# Minibinder mutations against a DUF1569 domain-containing protein

The target was a DUF1569 domain-containing protein from the Bacteroidota/Chlorobiota group.

Target sequence: MSGGATGFFHYHFSDRNNAKRVLNFSNLQEALNELDKIEKAAELQIAGDWSLYQNLIHCTQSIEFSLLGYPENKPKLFQNTIGKLVFHKFEGQGYMRHNRNEPIPKAPEIIKNGDIKEAFTKLRKTISDFEKFQGNLAPHFAYGVLTKAEYTKAHAFHLADHFSAMDYKI

Starting binder sequence: MRRFKRRFVRALRKLVEKFSGVPDPEVREEYRELLDAVERFENSDDDGDDESIERLFERFDRVEDAFERYRRRKRRR

This is the structural model for those sequences.
């Protein structure tokens, strides 16, 4: 009985947009400030199926791929039309919403629980690497070619959406 | 929002035209499902835009995956 109904409900009963709070980041420094608060938090609660570790590593992967290239990309026509339109919609509204527990296509699998301190350190390092990077960024798998300023917003929006599923006490 | 929705639907319909003639049952079924979803999105008045857009991306992914499976079967020759 327990197994048969859950597969059917994955779309209609999944709480993909159930943020625990409202977060909007205009830049990556705001994301770093929030990351520090999350790391120091007592009684952290996270909506959705992913652990803290999985969220941190997923966010790290997303930013690493902007530097190195995504494992699988949408077709260029998709990126240049649909993808760009959606990115500019998010840019205009100042935030994004997405299925927070959907892995990046063909990205390496992430274990449920790993070293949390290492995960925080790696995400901070990866954000710093992105901020310092002056070369050609890889196309975003869905949005296609973005300027550094646009990619900064894309990463800030993505981090805000994942962090918005987390709540805590100071 | 009305301007974005119109542009989005137009772009998506143009993008997926390449799947319209593919002679494969799985591709044809996923294509039909995607077109039905696009029509519902176009005709809706609701403001669940982000979730509706994500749903359309998922449908597009399904058509692409079916198409790639079809192409792999053909490539074995």
């Amino acid at each position: 009985m327990s197994g048969g109904a859950t597969g059917f409900f994955h779309y209609h009963f999944s709480d993909r947009n159930n943020a625990k709070r409202v977060l909007n980041f205009s830049n990556l420094q705001e994301a770093l400030n929030e990351l520090d608060k999350i790391e120091k938090a007592a009684e952290l609660q996270i909506a959705g199926d992913w652990s803290l570790y999985q969220n941190l590593i997923h966010c790290t992967q997303s930013i690493e791929f902007s530097l190195l290239g995504y494992p699988e990309n949408k077709p260029k026509l998709f990126q240049n039309t649909i993808g760009k339109l959606v990115f500019h919609k998010f840019e205009g509204q100042g935030y994004m919403r997405h299925n927070r527990n959907e892995p990046i296509p063909k990205a390496p699998e992430i274990i449920k629980n790993g070293d949390i301190k290492e995960a925080f350190t790696k995400l901070r390092k990866t954000i710093s690497d992105f901020e310092k990077f002056q070369g050609n960024l890889a196309p975003h798998f869905a949005y296609g070619v973005l300027t550094k300023a646009e990619y900064t917003k894309a990463h800030a929006f993505h981090l805000a959406d994942h962090f918005s599923a987390m709540d805590y006490k100071i | 929002m009305r301007r974005f929705k119109r542009r989005f639907v137009r772009a998506l319909r143009k993008l997926v035209e390449k799947f319209s003639g593919v002679p494969d049952p799985e591709v044809r079924e996923e294509y039909r499902e995607l077109l039905d979803a696009v029509e519902r999105f176009e005709n809706s008045d609701d403001d669940g835009d982000d979730e509706s857009i994500e749903r359309l991306f998922e449908r597009f992914d399904r058509v692409e995956d079916a198409f790639e499976r079809y192409r792999r079967r053909k490539r074995r020759r």

All structures and binding changes described here were predicted by computation, and none was observed experimentally.

## The target's Pro75, Ile82 and Asn99

The first mutant carried Glu64Tyr in binder helix 3, where the glutamate only grazed target Lys74 and Pro75. Grafting it onto the starting binder improved the predicted grip, and the mutant became the working design. The pose shifted, bringing binder Tyr64 and Phe60 against Pro75. Aromatic rings stack well on proline, which probably explained the gain.

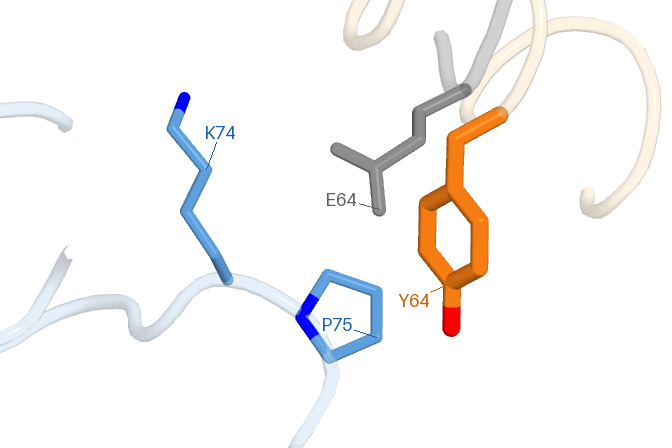
Glu64Tyr beside target Lys74 and Pro75, with the old side chain in gray, the new one in orange and target residues in blue. In every panel, a dashed line is a polar contact in that particular model; the text goes by what most predictions agree on, which may be fewer bonds.

Leu12Glu and Phe57Tyr were tested together. Leu12, in helix 1, had rested on target Ile82, and Phe57, in helix 3, on target Phe78, Ile82 and Val86. The predicted verdict was strongly detrimental, and the pair was discarded. No reliable pose emerged. A charge and a hydroxyl were probably costly to bury against this hydrophobic patch, although their effects could not be separated.

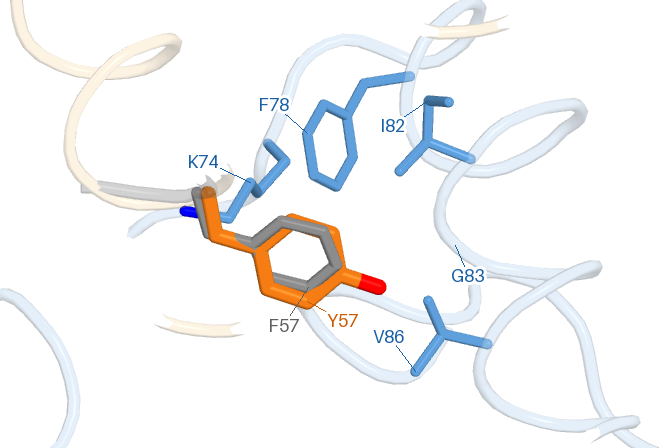
Phe57Tyr, laid onto the earlier pose, with target Lys74, Phe78, Ile82, Gly83 and Val86.

Glu54Ala shortened a helix 3 residue that lay against target His98 and Asn99 and hydrogen-bonded to the Asn99 backbone. With this mutation, the modelled hold loosened greatly, so Glu54 stayed. The binder could not be placed with confidence. Alanine has neither the reach nor the hydrogen-bonding group of glutamate, and the pose may have depended on both.

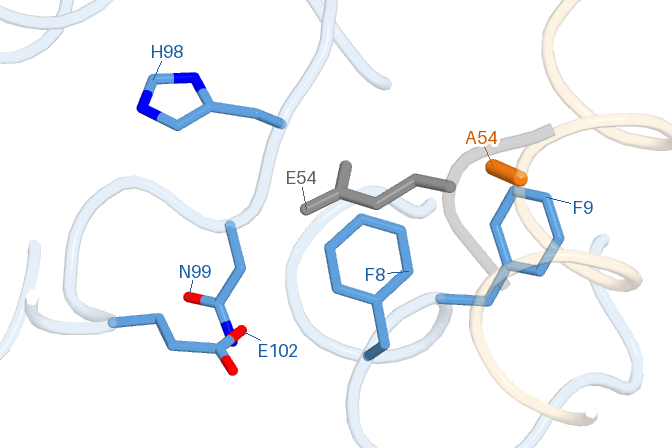
Glu54Ala with target Phe8, Phe9, His98, Asn99 and Glu102.

Ala11Val and Leu15Ile both altered helix 1, where Ala11 brushed target Ile82 and Leu85, and Leu15 contacted target Leu77 and Phe78. Adding the pair to the working design weakened its predicted grip, and neither was kept. The binder adopted a different pose, with Val11 on target His88 and Ile15 on target Thr81 and Leu85. Both new side chains branch close to the backbone, and either might have disturbed the original fit.

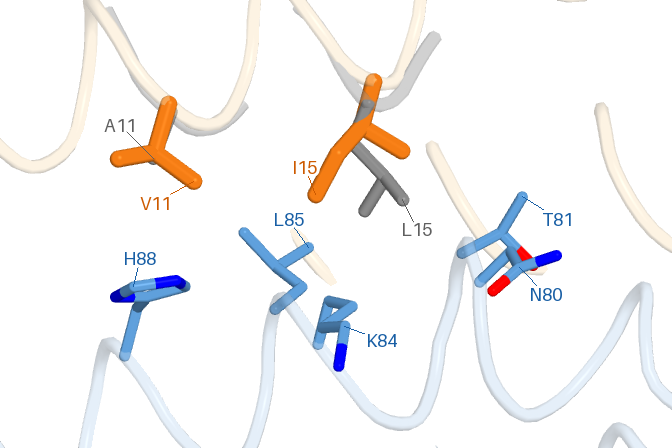
Leu15Ile and Ala11Val, with the old binder laid onto the new pose, near target Thr81, Lys84, Leu85 and His88.

## The Lys89 edge, the hydrophobic patch and their surroundings

Asp49Ile replaced a helix 3 residue that had no consistent contact with the target. The variant was predicted to be beneficial and became the working design. Ile49 lay against target Lys89, as did the binder's Met1. Lysine has a long hydrocarbon stem beneath its charged tip, and isoleucine probably offered that stem a nonpolar partner.

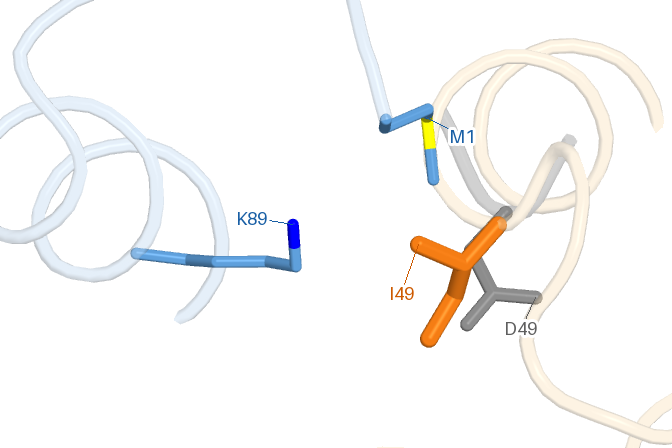
Asp49Ile with target Met1 and Lys89.

Glu33Leu changed a helix 2 position that made no lasting target contact. With leucine there, the computed hold was essentially unchanged, and the mutation was dropped. Leu33 also stayed clear of the target, so its added hydrophobicity presumably had nothing to act on.

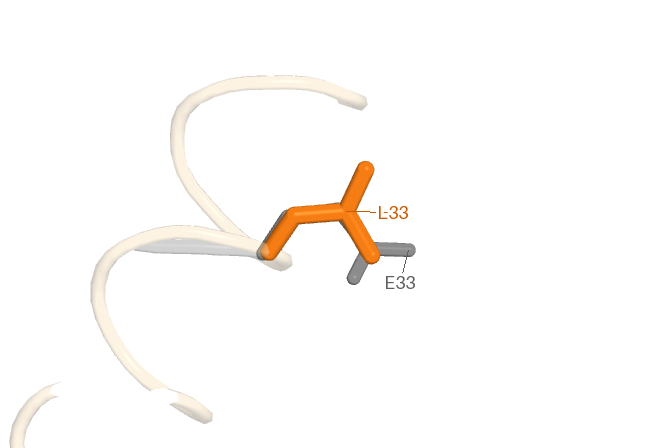
Glu33Leu, with no target residue close enough to be drawn.

The next mutant combined Leu12Met and Phe57Ile. Leu12 still touched target Ile82, and Phe57 still covered target Phe78, Ile82 and Val86. Grafting on the pair improved the predicted grip, and both were carried forward. Met12 retained Ile82, while Ile57 retained Phe78 and Ile82 but not Val86. Binder Arg7 gained target Leu85, whereas binder Phe4 and Ile53 left Val86 and binder Asp50 left target Phe90. These losses make the gain hard to explain from contacts, and neither mutation could be credited alone. Unlike the earlier pair at these positions, however, this one kept both side chains nonpolar.

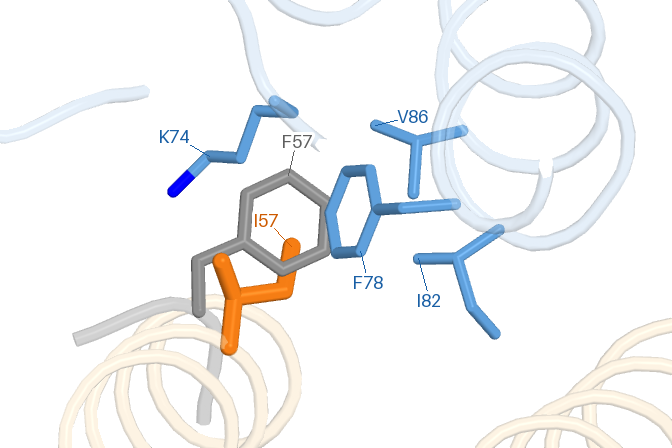
Phe57Ile with target Lys74, Phe78, Ile82 and Val86.

Glu58Arg reversed a helix 3 charge that sat close to the similarly charged target Glu102. The predicted effect was inconsequential, and Glu58 remained. Arg58 did form a salt bridge with Glu102, but charge pairs at the edge of an interface are often screened by water, which may be why it added little.

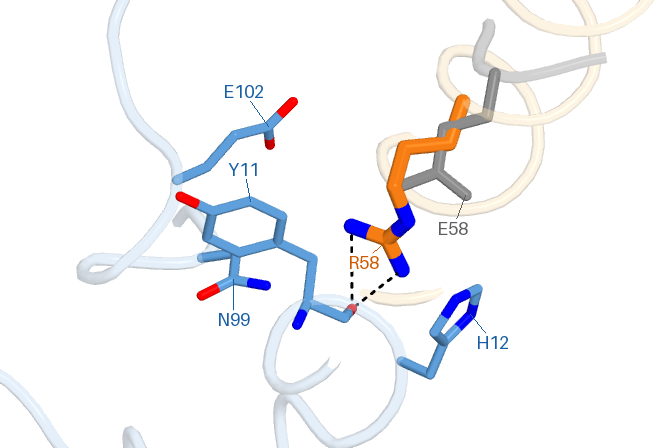
Glu58Arg with target Tyr11, His12, Asn99 and Glu102.

Ile53Ser altered a helix 3 residue that leaned on target Lys89. With serine, the modelled hold loosened, and the mutant was set aside. The pose changed, leaving Ser53 in only faint contact with target Leu85. A small polar side chain was probably unable to cover the lysine stem as isoleucine had.

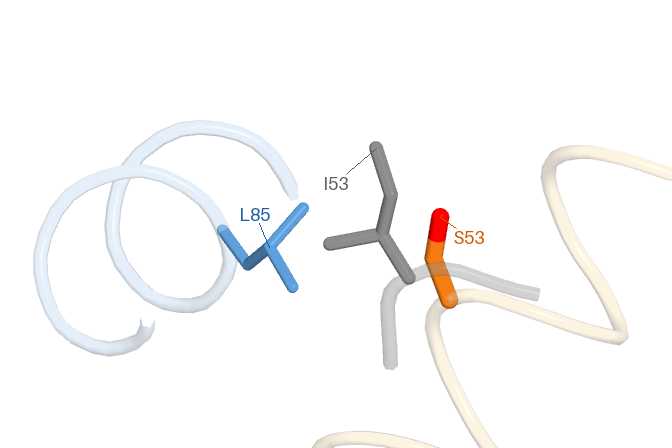
Ile53Ser, with the old binder laid onto the new pose, near target Leu85.

Ile49Leu and Ile57Met were introduced together in helix 3. Ile49 by now only skimmed target Lys89, while Ile57 sat on target Phe78 and Ile82. Their addition weakened the predicted grip, so both isoleucines were retained. Leu49 settled against Lys89, and Met57 kept the same partners as Ile57. The contacts therefore did not explain the decline or show which mutation caused it.

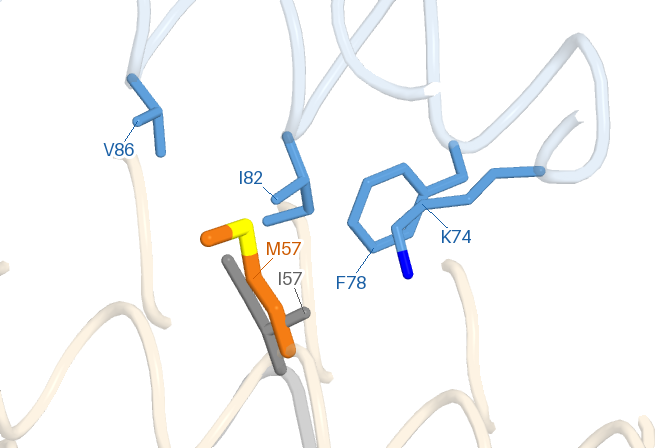
Ile57Met with target Lys74, Phe78, Ile82 and Val86.

## Helix 1 along the target helix, and the helix 3 flank

Ala11Pro placed a proline within helix 1, where the alanine lightly touched target Thr81, Ile82 and Leu85. The computed verdict was beneficial, and this mutant became the working design. Pro11 itself only grazed Thr81, but the pose shifted. Binder Phe4 and Arg7 reached target His88, with Arg7 leaving target Leu85 and hydrogen-bonding to the histidine, while binder Phe8 left target Ile82 and Val86. Proline tends to bend a helix, so the benefit may have come from repositioning its neighbours.

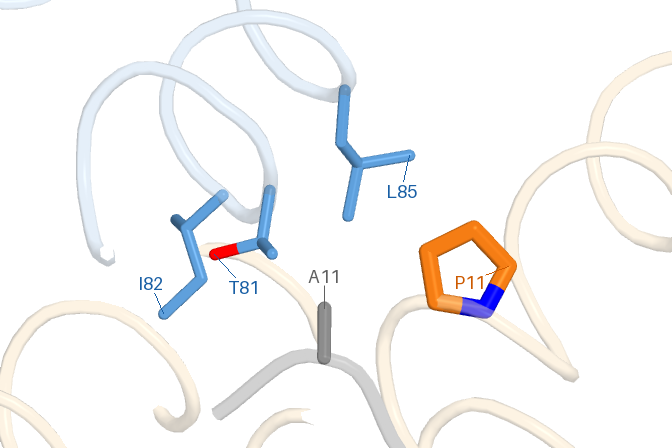
Ala11Pro with target Thr81, Ile82 and Leu85.

Glu58Arg was tested again in this shifted pose, in which Glu58 had no regular target partner. With arginine, the predicted hold stayed about the same, and the mutation was not adopted. Arg58 now touched target Thr6. Having made little difference with either partner, the position appeared to be peripheral.

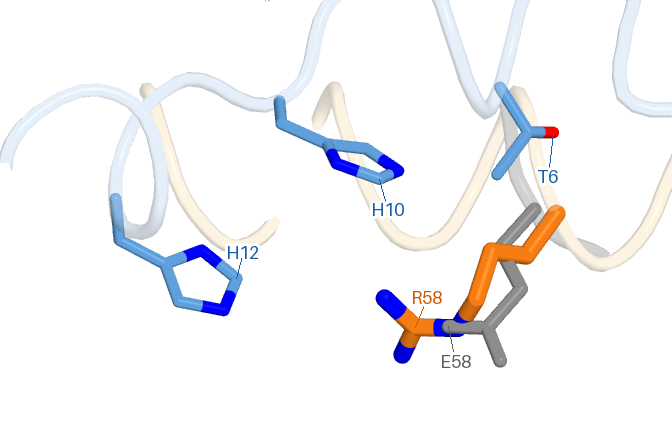
Glu58Arg with target Thr6, His10 and His12.

Met12Leu was paired with Phe60Tyr. Met12, in helix 1, contacted target Thr81, Ile82 and Leu85, and Phe60, in helix 3, spanned target Pro75, Leu77, Phe78 and Ile82. Grafting on both left the predicted grip largely unchanged, and the working design stood. Leu12 touched the same residues more lightly, and Tyr60 kept only Phe78 and Ile82. Preserving a nonpolar chain and an aromatic ring may have been sufficient, though opposing effects could not be excluded.

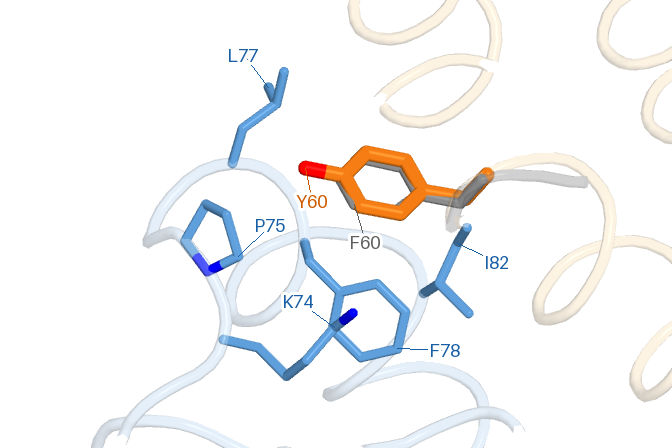
Phe60Tyr with target Lys74, Pro75, Leu77, Phe78 and Ile82.

Phe8Tyr added a hydroxyl to a helix 1 ring lying against target Lys84, Leu85 and His88. The variant was computed to be inconsequential and was not kept. Tyr8 stayed against Lys84 and Leu85 and hydrogen-bonded to the Lys84 backbone and to His88. Binder Glu54 gained target Tyr11, but binder Arg7 lost its own hydrogen bond to His88. The gains may have been offset by that loss and by the cost of stripping water from the hydroxyl.

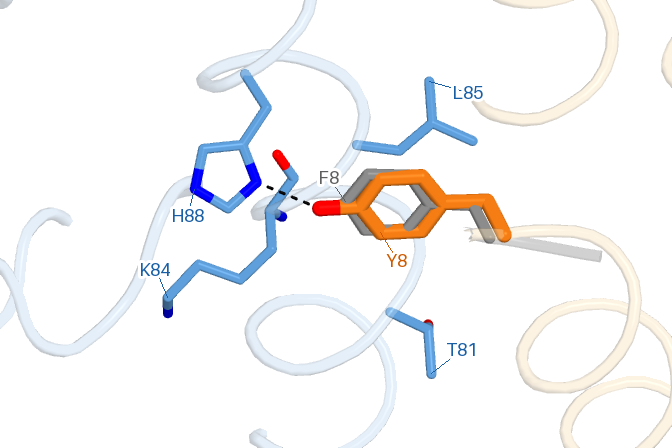
Phe8Tyr with target Thr81, Lys84, Leu85 and His88.

## Helix 3 against the target's Lys89 and Phe78

Met1Tyr and Asp50His were combined. The binder's N-terminal Met1 just reached target Lys89, while Asp50, in helix 3, formed a salt bridge with that lysine and lay against target Phe13. With these mutations, the modelled hold loosened sharply, and both were rejected. Neither new residue kept a stable target contact, and binder Ile57 lost target Phe9. Removal of the salt bridge was a plausible cause, since histidine cannot supply a negative charge, but a contribution from Tyr1 could not be ruled out.

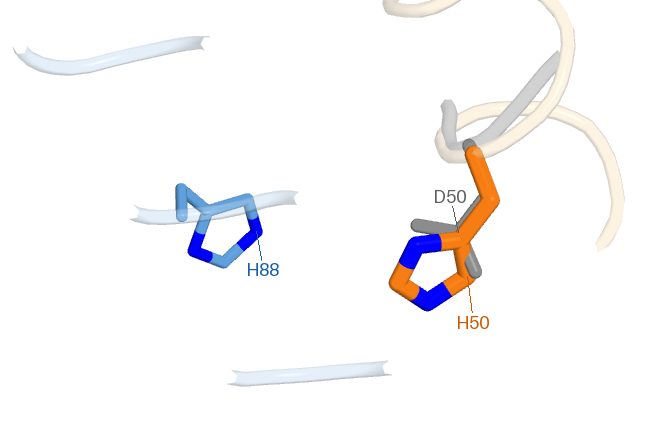
Asp50His, with the old binder laid onto the new pose, near target His88.

Phe60Leu replaced the helix 3 ring that covered target Pro75, Leu77, Phe78 and Ile82. Introducing it greatly weakened the predicted grip, so Phe60 stayed. Leu60 reached only Phe78 and Ile82. Binder Tyr64 gained Phe78, but binder Leu15, Phe19 and Ile57 lost target Ile82, Leu77 and Phe78, respectively. The tyrosine-containing mutant had kept the same two partners at position 60 without a penalty, which suggests that an aromatic ring's size and flat shape supported the surrounding fit.

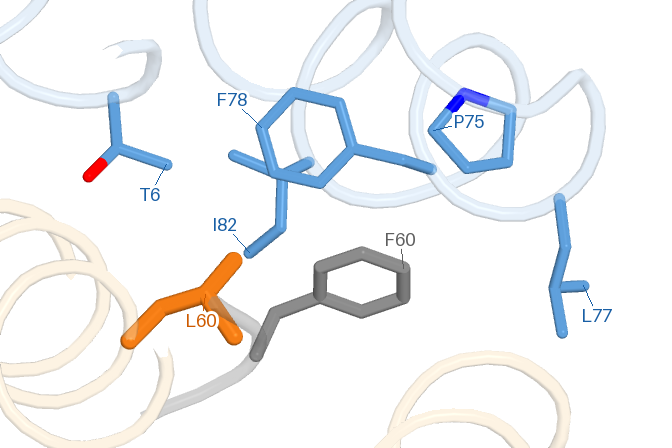
Phe60Leu with target Thr6, Pro75, Leu77, Phe78 and Ile82.

## The assembled interface

The best design carried Ala11Pro, Leu12Met, Asp49Ile, Phe57Ile and Glu64Tyr. It was predicted to bind far better than the starting binder, with a confidently modelled interface.

Final binder sequence: MRRFKRRFVRPMRKLVEKFSGVPDPEVREEYRELLDAVERFENSDDDGIDESIERLIERFDRVYDAFERYRRRKRRR

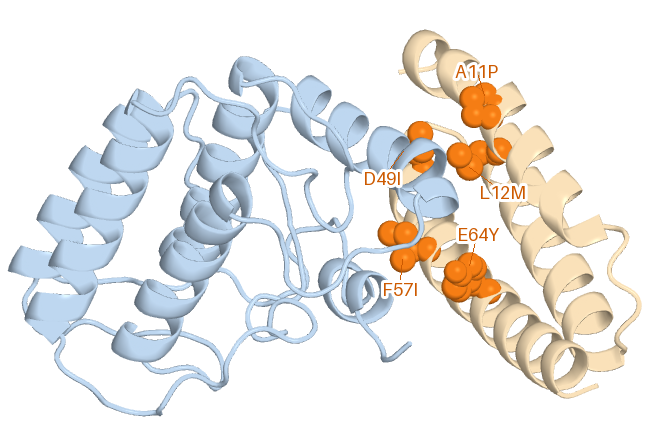
The whole final complex, with the target in pale blue, the binder in pale orange and the side chains that differ from the start as orange spheres.

The predictions favored nonpolar coverage of the target's Pro75, Leu77, Phe78, Ile82 and Leu85. Binder positions 12, 15, 57 and 60 formed the centre of this surface, with methionine or leucine at 12, leucine at 15, isoleucine at 57 and an aromatic ring at 60. Tyrosine at 64 extended the coverage over Pro75.

Around target Lys89, the favored arrangement combined isoleucines at binder positions 49 and 53 with the negative charge of Asp50. Binder Phe4, Arg7 and an aromatic residue at 8 engaged target His88, in a pose that accompanied proline at 11. Glutamate was preferred to alanine at 54, although it was tested before its partners shifted to target His10 and Phe13.

The predictions argued against shrinking binder Ile53, Glu54 or Phe60. They also disfavored, as pairs, polar replacements at 12 and 57, Asp50His with Met1Tyr, and the seemingly mild Ala11Val with Leu15Ile and Ile49Leu with Ile57Met. Extra polar contacts from positions 8 and 58, and hydrophobicity away from the target at 33, brought no clear predicted benefit.